# A nanobody on sigma region 4: reading the interface one mutation at a time

Let's open on the target's surface. The patch this binder covers is mostly helical. Phenylalanine, tyrosine, leucine and alanine give it greasy ground, and arginines stand among them with a few acidic residues close by. A binder here has to satisfy oil and charge side by side.

The target is the RNA polymerase sigma factor 70 region 4 type 2 domain-containing protein from Mycobacteriaceae. In sigma factors generally, region 4 helps recognise promoter DNA. This is the chain as modelled:

Target sequence: MSAFDDAALRYEAALRRLPDAHSLALRLRGAGVADEVICQYLQIEPEGLDSVLELARQKLDAELQKFPKP

The binder is a nanobody, a single antibody domain that reaches its target mainly through three loops, CDR1, CDR2 and CDR3. We number it straight along the chain.

Starting binder: QVQLVESGGGLVQAGGSLRLSCAASGITIELYAMAWYRQDPGKQRALVARIDILGSTNYDDSVKGRFTISRDNAKNTVHLQMNSLKPEDTAVYYCNAEDIFTKQNYWGQGTQVTVSS

The two are predicted to dock like this:
Amino acid sequence: MSAFDDAALRYEAALRRLPDAHSLALRLRGAGVADEVICQYLQIEPEGLDSVLELARQKLDAELQKFPKP
Amino acid sequence: QVQLVESGGGLVQAGGSLRLSCAASGITIELYAMAWYRQDPGKQRALVARIDILGSTNYDDSVKGRFTISRDNAKNTVHLQMNSLKPEDTAVYYCNAEDIFTKQNYWGQGTQVTVSS
């Protein structure tokens, strides 16, 4: 298994440990979905998207720390 | 403080090679798309090569087959292997890190690459 395959598994495992709304926000943004559409899926106002993504990103970092990389 | 420090630039004859390095501190590049941009005098910065968090790469057509971007998340570094260099590759090259989730961007100070004919 290549180093990129290991990184993908680690990232996926961390996403699965987040609350569903946060995981969805990150998956959609990472896939390049337009912010307006992300807000529709999350059922939030556009003004709230940056805060949701920032919080989700912080939680992703915390979960990634549980999967030591080297 | 986030810092991107480029190295490996210099003067090289046409047909030669250079390897650019970008060392990051203050962030871990694992969740950043990394890229090299170039800037010609009087022009805007232009994408040369990009590598995403899963290792997928994208190159400007002018460098395909000659340049290779790579990342080493464990060493927190990104490289640009530049082969078969041409005088038109002469530019200042910048390392860029983008958090693809928050869209925060960081830039290095740049390293000069000069290719003589």
């Amino acid at each position: 298994m290549s180093a990129f395959d290991d990184a993908a598994l680690r990232y996926e495992a961390a996403l699965r440990r987040l609350p569903d709304a946060h995981s969805l926000a990150l998956r959609l943004r990472g896939a390049g979905v337009a912010d307006e559409v992300i807000c529709q899926y999350l059922q939030i106002e556009p003004e709230g998207l940056d805060s949701v993504l920032e919080l989700a990103r912080q939680k992703l970092d915390a979960e990634l720390q549980k999967f030591p990389k080297p | 403080q986030v810092q991107l420090v480029e190295s490996g630039g210099g003067l090289v004859q046409a047909g030669g090679s250079l390897r650019l390095s970008c060392a990051a501190s203050g962030i871990t590049i694992e969740l950043y798309a990394m890229a090299w941009y170039r800037q010609d005098p009087g022009k805007q910065r232009a994408l040369v090569a990009r590598i995403d968090i899963l290792g997928s790469t994208n190159y400007d057509d002018s460098v395909k087959g000659r340049f290779t971007i790579s990342r080493d998340n464990a060493k927190n570094t990104v490289h640009l292997q530049m082969n078969s260099l041409k005088p038109e590759d002469t530019a200042v090259y910048y390392c860029n890190a983008e958090d693809i989730f928050t869209k925060q961007n960081y830039w290095g100070q740049g390293t000069q690459v000069t290719v003589s004919s």

Every structure here, and every gain, loss or tie, is a computer's estimate and not a laboratory measurement. For the starting binder, the model can't settle on how the two proteins sit together, so its contacts can't be read. Each mutant is built on the running best, and replaces it only if it is superior.

## CDR2 and CDR1, the first positions

The first mutant carries I51L, in CDR2. With no trusted placement, we can't say what Ile51 touches. By the score, the mutant is inferior, so the running best keeps Ile51. Leu51 has no readable contacts either. Isoleucine and leucine are both greasy and equal in size, and nothing in the contacts explains the drop.

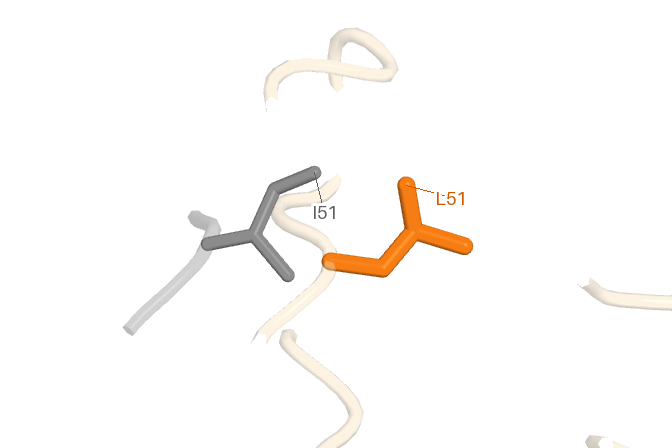
Close-up of I51L, with the old side chain in gray and the new one in orange; target residues are blue in these views, but none is close enough to be drawn here. These views use one predicted model apiece and draw its polar contacts as dashes; a bond that most other predictions lack is treated as absent in the text.

The next mutant pairs L31T in CDR1 with I53M in CDR2. Neither old residue has a contact we can trust. This time the modelled interaction gets stronger, and both mutations go into the running best. The model now commits to a placement: Met53 rests against the target's Tyr11 and Gly30, while Thr31 only grazes Tyr11 and Leu64. Methionine's long, greasy side chain plausibly suits Tyr11, but the two mutations arrive together, so neither can claim the gain.

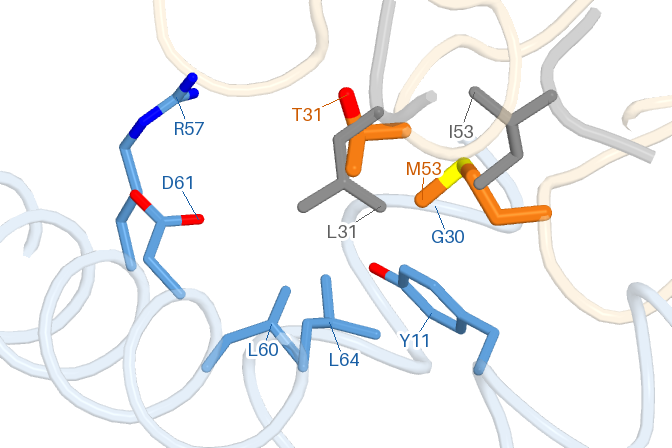
Close-up of L31T/I53M, with target residues Tyr11, Gly30, Arg57, Leu60, Asp61 and Leu64.

## CDR3 beside Arg29 and Asp35

Now a mutant with E30Q in CDR1 and K103F in CDR3. Glu30 forms a salt bridge with the target's Arg10. Lys103 has a mixed position: it pairs with the target's Asp35, yet lies against Arg29, which carries the same positive charge. Predicted binding is greatly reduced, and the running best is unchanged. The placement dissolves, leaving no new contacts to read. Both mutations remove a charge that had an opposite partner, which may be the trouble, but this mutant can't divide the blame.

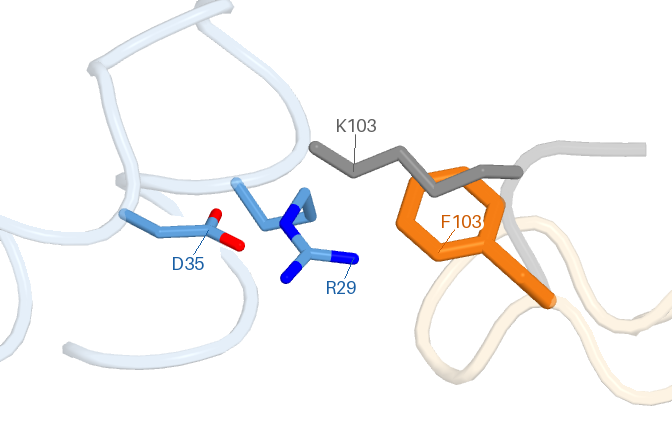
Close-up of K103F, with target residues Arg29 and Asp35.

I100F changes one CDR3 residue. Ile100 nestles against the target's Arg29, and its backbone also hydrogen-bonds to that residue. The mutant is far inferior by the score, so Ile100 stays. Again the model loses its placement. Phenylalanine is just as greasy but bulkier, so a likely reading is that the ring is too large for this spot.

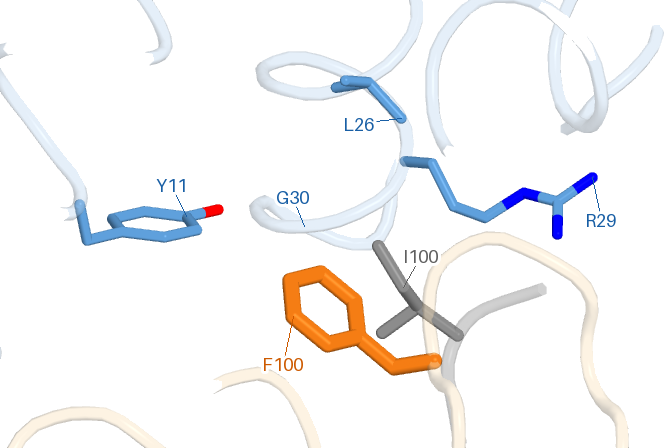
Close-up of I100F, with target residues Tyr11, Leu26, Arg29 and Gly30.

## Position 51, facing Phe4

Here is I51L again, now on a running best that has a readable placement. Ile51 sits against the target's Phe4. What would you guess this time? The modelled interaction gets stronger, and Leu51 joins the running best. Leu51 keeps the contact with Phe4, as a greasy side chain of the same size might. The new contacts appear elsewhere: the binder's Tyr32 now hydrogen-bonds to the target's Arg57 and lies against it. How a change at position 51 brings that about, the contacts don't show. The same mutation was inferior on the starting binder, so its value depends on its surroundings.

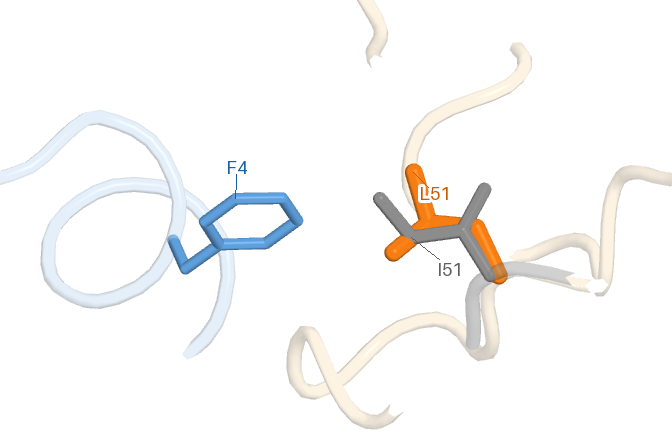
Close-up of I51L, with the old binder laid onto the new pose and target residue Phe4.

## Around the target's Arg57

Arg57 is now held from two sides, and the next mutant alters both: Y32A in CDR1 and D99G in CDR3. Tyr32 hydrogen-bonds to Arg57 and packs against it; Asp99 forms a salt bridge with it. By the score, the double mutant is inferior by a wide margin, and neither mutation is kept. No reliable placement remains. Alanine and glycine offer Arg57 neither a ring nor a negative charge, which probably matters, though the pair can't tell us which loss weighs more.

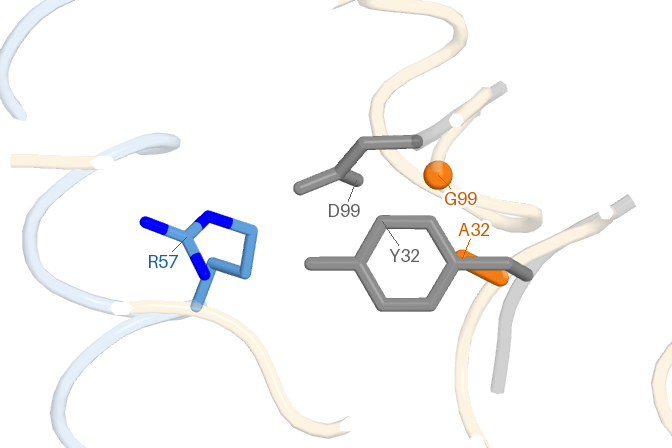
Close-up of Y32A/D99G, with target residue Arg57.

Next comes F101K, in CDR3. Phe101 lies across the target's Tyr11, Leu26, Arg29 and Arg57, and its backbone hydrogen-bonds to Arg29. With lysine there, the modelled interaction gets much weaker, and Phe101 remains. The placement is gone once more. Lysine gives up the aromatic ring and puts a positive charge near two arginines, a likely double penalty.

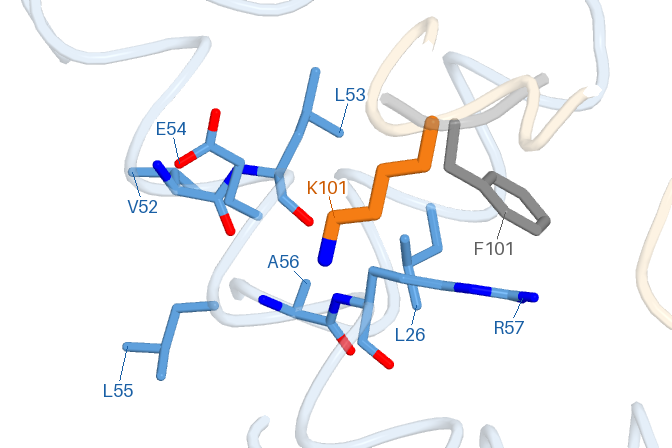
Close-up of F101K laid onto the earlier design's pose, with target residues Leu26, Val52, Leu53, Glu54, Leu55, Ala56 and Arg57.

Another pair follows: Y32R in CDR1 and T102D in CDR3. Tyr32 holds Arg57 as before, and Thr102 leans on the target's Glu54 and Arg57. Predicted binding is sharply reduced, and both old residues stay. With no settled placement, we can only infer: Arg32 would set positive against positive at Arg57, and Asp102 would set negative against negative at Glu54. Either clash could contribute.

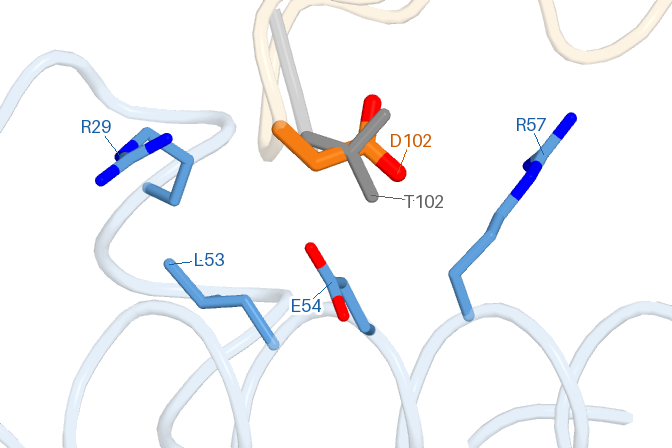
Close-up of T102D laid onto the earlier design's pose, with target residues Arg29, Leu53, Glu54 and Arg57.

Position 102 returns alone with T102L. The old contacts are the same, Glu54 and Arg57 on the target. This mutant is superior by the score, and Leu102 enters the running best. It keeps both contacts and adds the target's Leu53. A larger, greasier side chain likely makes better use of that leucine.

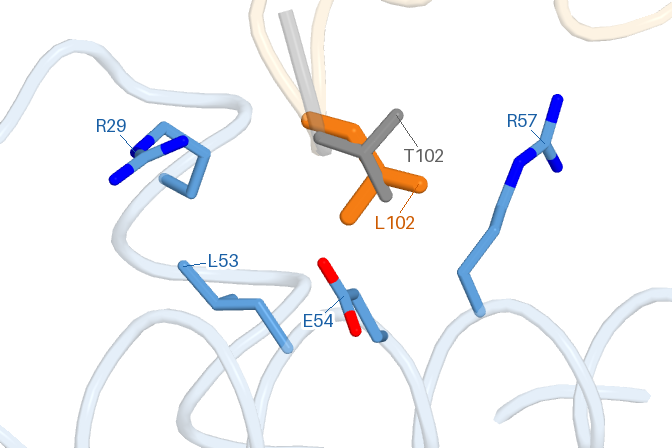
Close-up of T102L, with target residues Arg29, Leu53, Glu54 and Arg57.

D99Y now tests position 99 without a partner mutation. Asp99 has its salt bridge with Arg57 to lose. The modelled interaction gets far weaker, and Asp99 stays. The model can't place the mutant with confidence. Tyrosine has no negative charge to offer Arg57, the simplest explanation at hand.

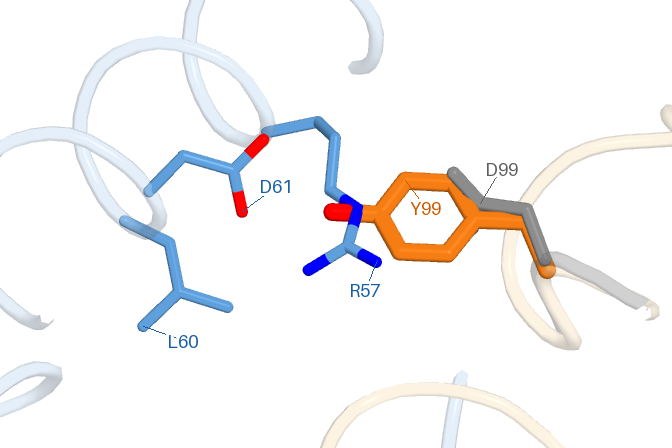
Close-up of D99Y laid onto the earlier design's pose, with target residues Arg57, Leu60 and Asp61.

## The edge of CDR2, then Arg57 again

N58T sits in CDR2, where Asn58 has no lasting contact with the target. Predicted binding is essentially unchanged, and the running best keeps Asn58. Thr58 makes no lasting contact either, which fits a position that seems to lie outside the working interface.

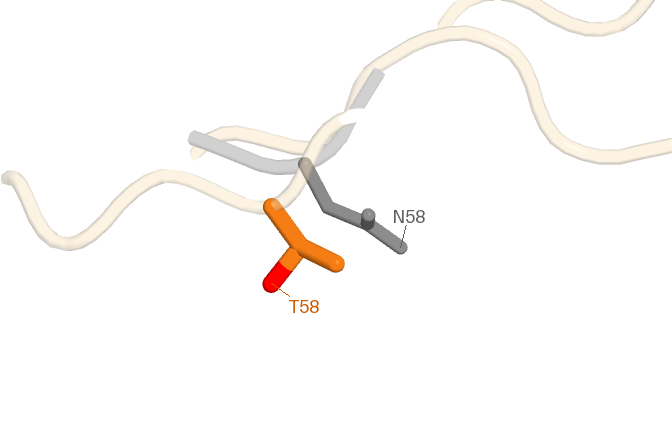
Close-up of N58T, where no target residue is close enough to be drawn.

Back at position 99, the mutation is D99F, again at the cost of the salt bridge with Arg57. The mutant is far inferior by the score, and is set aside. The placement fails as it did with tyrosine. Phenylalanine is aromatic too, but equally unable to supply the missing negative charge.

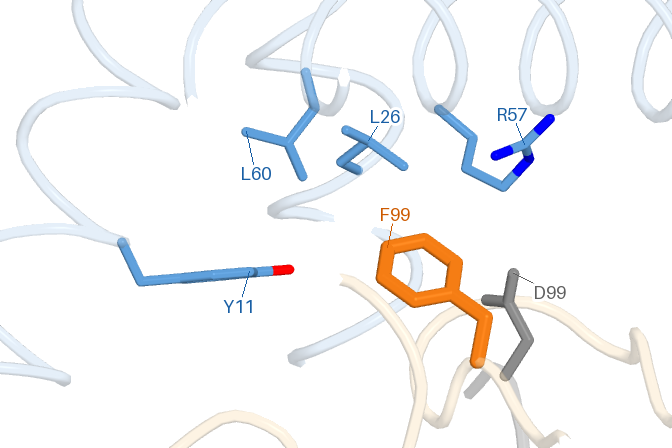
Close-up of D99F, with target residues Tyr11, Leu26, Arg57 and Leu60.

The next mutant joins E30L in CDR1 to D99W in CDR3. Glu30 packs on the target's Ala7 and forms its salt bridge with Arg10; Asp99 holds Arg57. Predicted binding is heavily reduced, and neither mutation is kept. No placement can be trusted. Both changes discard a negative charge facing an arginine. Since position 99 alone has already proved costly, Leu30's share stays unknown.

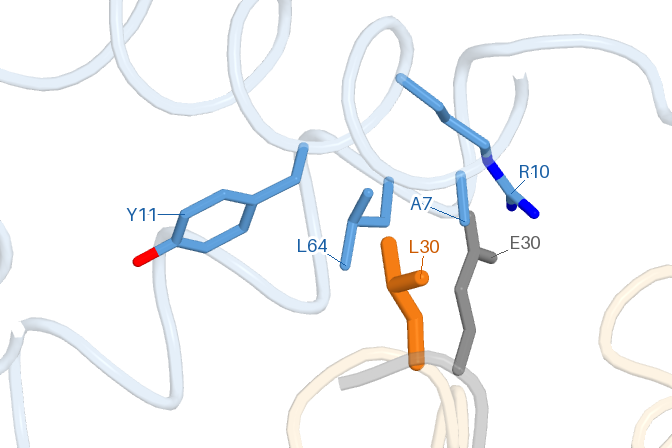
Close-up of E30L, with target residues Ala7, Arg10, Tyr11 and Leu64.

## CDR1, CDR3 and CDR2 in turn

E30Q now stands by itself, with the same contacts at stake, Ala7 and Arg10. By the score it is level with the running best, which therefore keeps Glu30. Gln30 swaps the salt bridge for a hydrogen bond to Arg10, so a polar side chain may be enough here. Elsewhere, the binder's Leu54 gains Tyr11, while Leu51 and the framework's Arg71 let go of Phe4. Looking back at E30Q/K103F, this hints that K103F did most of the damage, though the background has changed since.

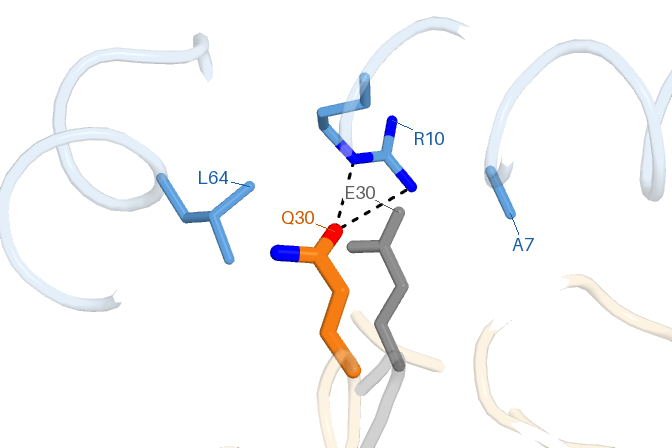
Close-up of E30Q, with target residues Ala7, Arg10 and Leu64.

L102H takes us to CDR3, where Leu102 packs on the target's Leu53, Glu54 and Arg57. The modelled interaction gets much weaker, and Leu102 stays. His102 finds no lasting contact, and the whole binder shifts. Arg50 gains a hydrogen bond to Gly30's backbone, and Leu54 reaches Tyr11 and Glu12. In exchange, Thr31 loses a hydrogen bond to Arg57, and Leu51 and Arg71 both lose Phe4. Histidine is more polar than leucine, so it probably suits the ground by Leu53 less well.

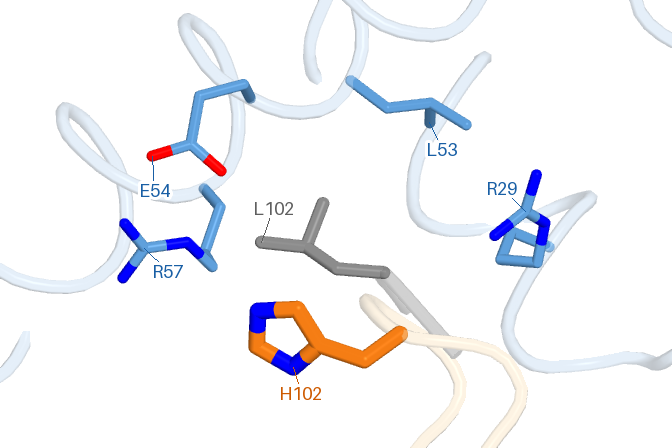
Close-up of L102H, with target residues Arg29, Leu53, Glu54 and Arg57.

Then L54E, in CDR2. The binder's Leu54 packs on the target's Ala8. The modelled interaction gets stronger, and the binder's Glu54 is carried forward. Yet it merely brushes Phe4, so the visible contact is thinner than before. The contacts don't account for this gain.

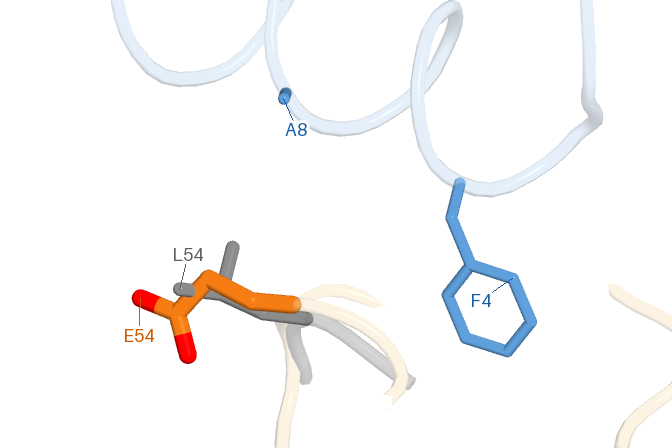
Close-up of L54E, with target residues Phe4 and Ala8.

That last mutant is the overall best. It differs from the starting binder by L31T/I51L/I53M/L54E/T102L, is far superior by the score, and has a placement the model trusts.

Final binder: QVQLVESGGGLVQAGGSLRLSCAASGITIETYAMAWYRQDPGKQRALVARLDMEGSTNYDDSVKGRFTISRDNAKNTVHLQMNSLKPEDTAVYYCNAEDIFLKQNYWGQGTQVTVSS

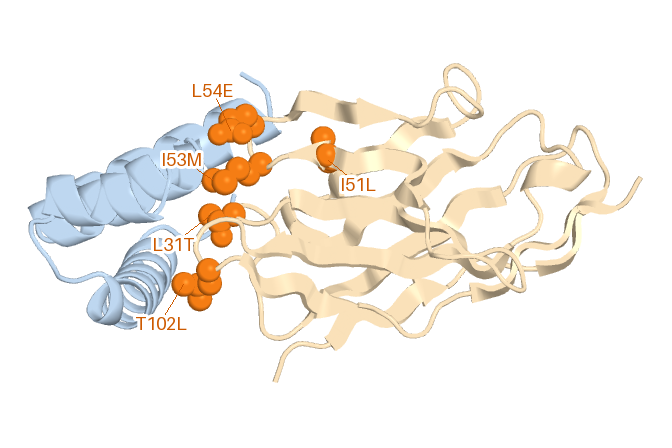
The whole final complex, with the target in pale blue, the binder in pale orange and the side chains that differ from the start as orange spheres.

## What this target wants from a binder

The predictions favor a firm grip on the target's Arg57. Asp99 is the clearest case: tyrosine and phenylalanine each fail there alone, and glycine and tryptophan fail in pairs, so keep the negative charge. Tyr32 also holds Arg57, and looks worth keeping, though its replacements were only tried alongside other mutations.

Next, feed the greasy ground. Phe101 spans Tyr11, Leu26, Gly30 and Arg57, and lysine is a poor substitute. Position 102 favors leucine over threonine, and histidine does badly; aspartate failed only in company. Leu51 covers Phe4, and Met53 covers Tyr11. Ile100 is best left alone, at least against phenylalanine.

At the edges, match charge with opposite charge. Lys103 pairs with Asp35, and losing it is probably costly. Position 30 should offer Arg10 something polar, and glutamate or glutamine will do. Position 54 favors glutamate over leucine for reasons we can't see, and position 58 hardly matters.

Above all, avoid positive charge beside Arg29 and Arg57, and don't trade Asp99 for a greasy ring.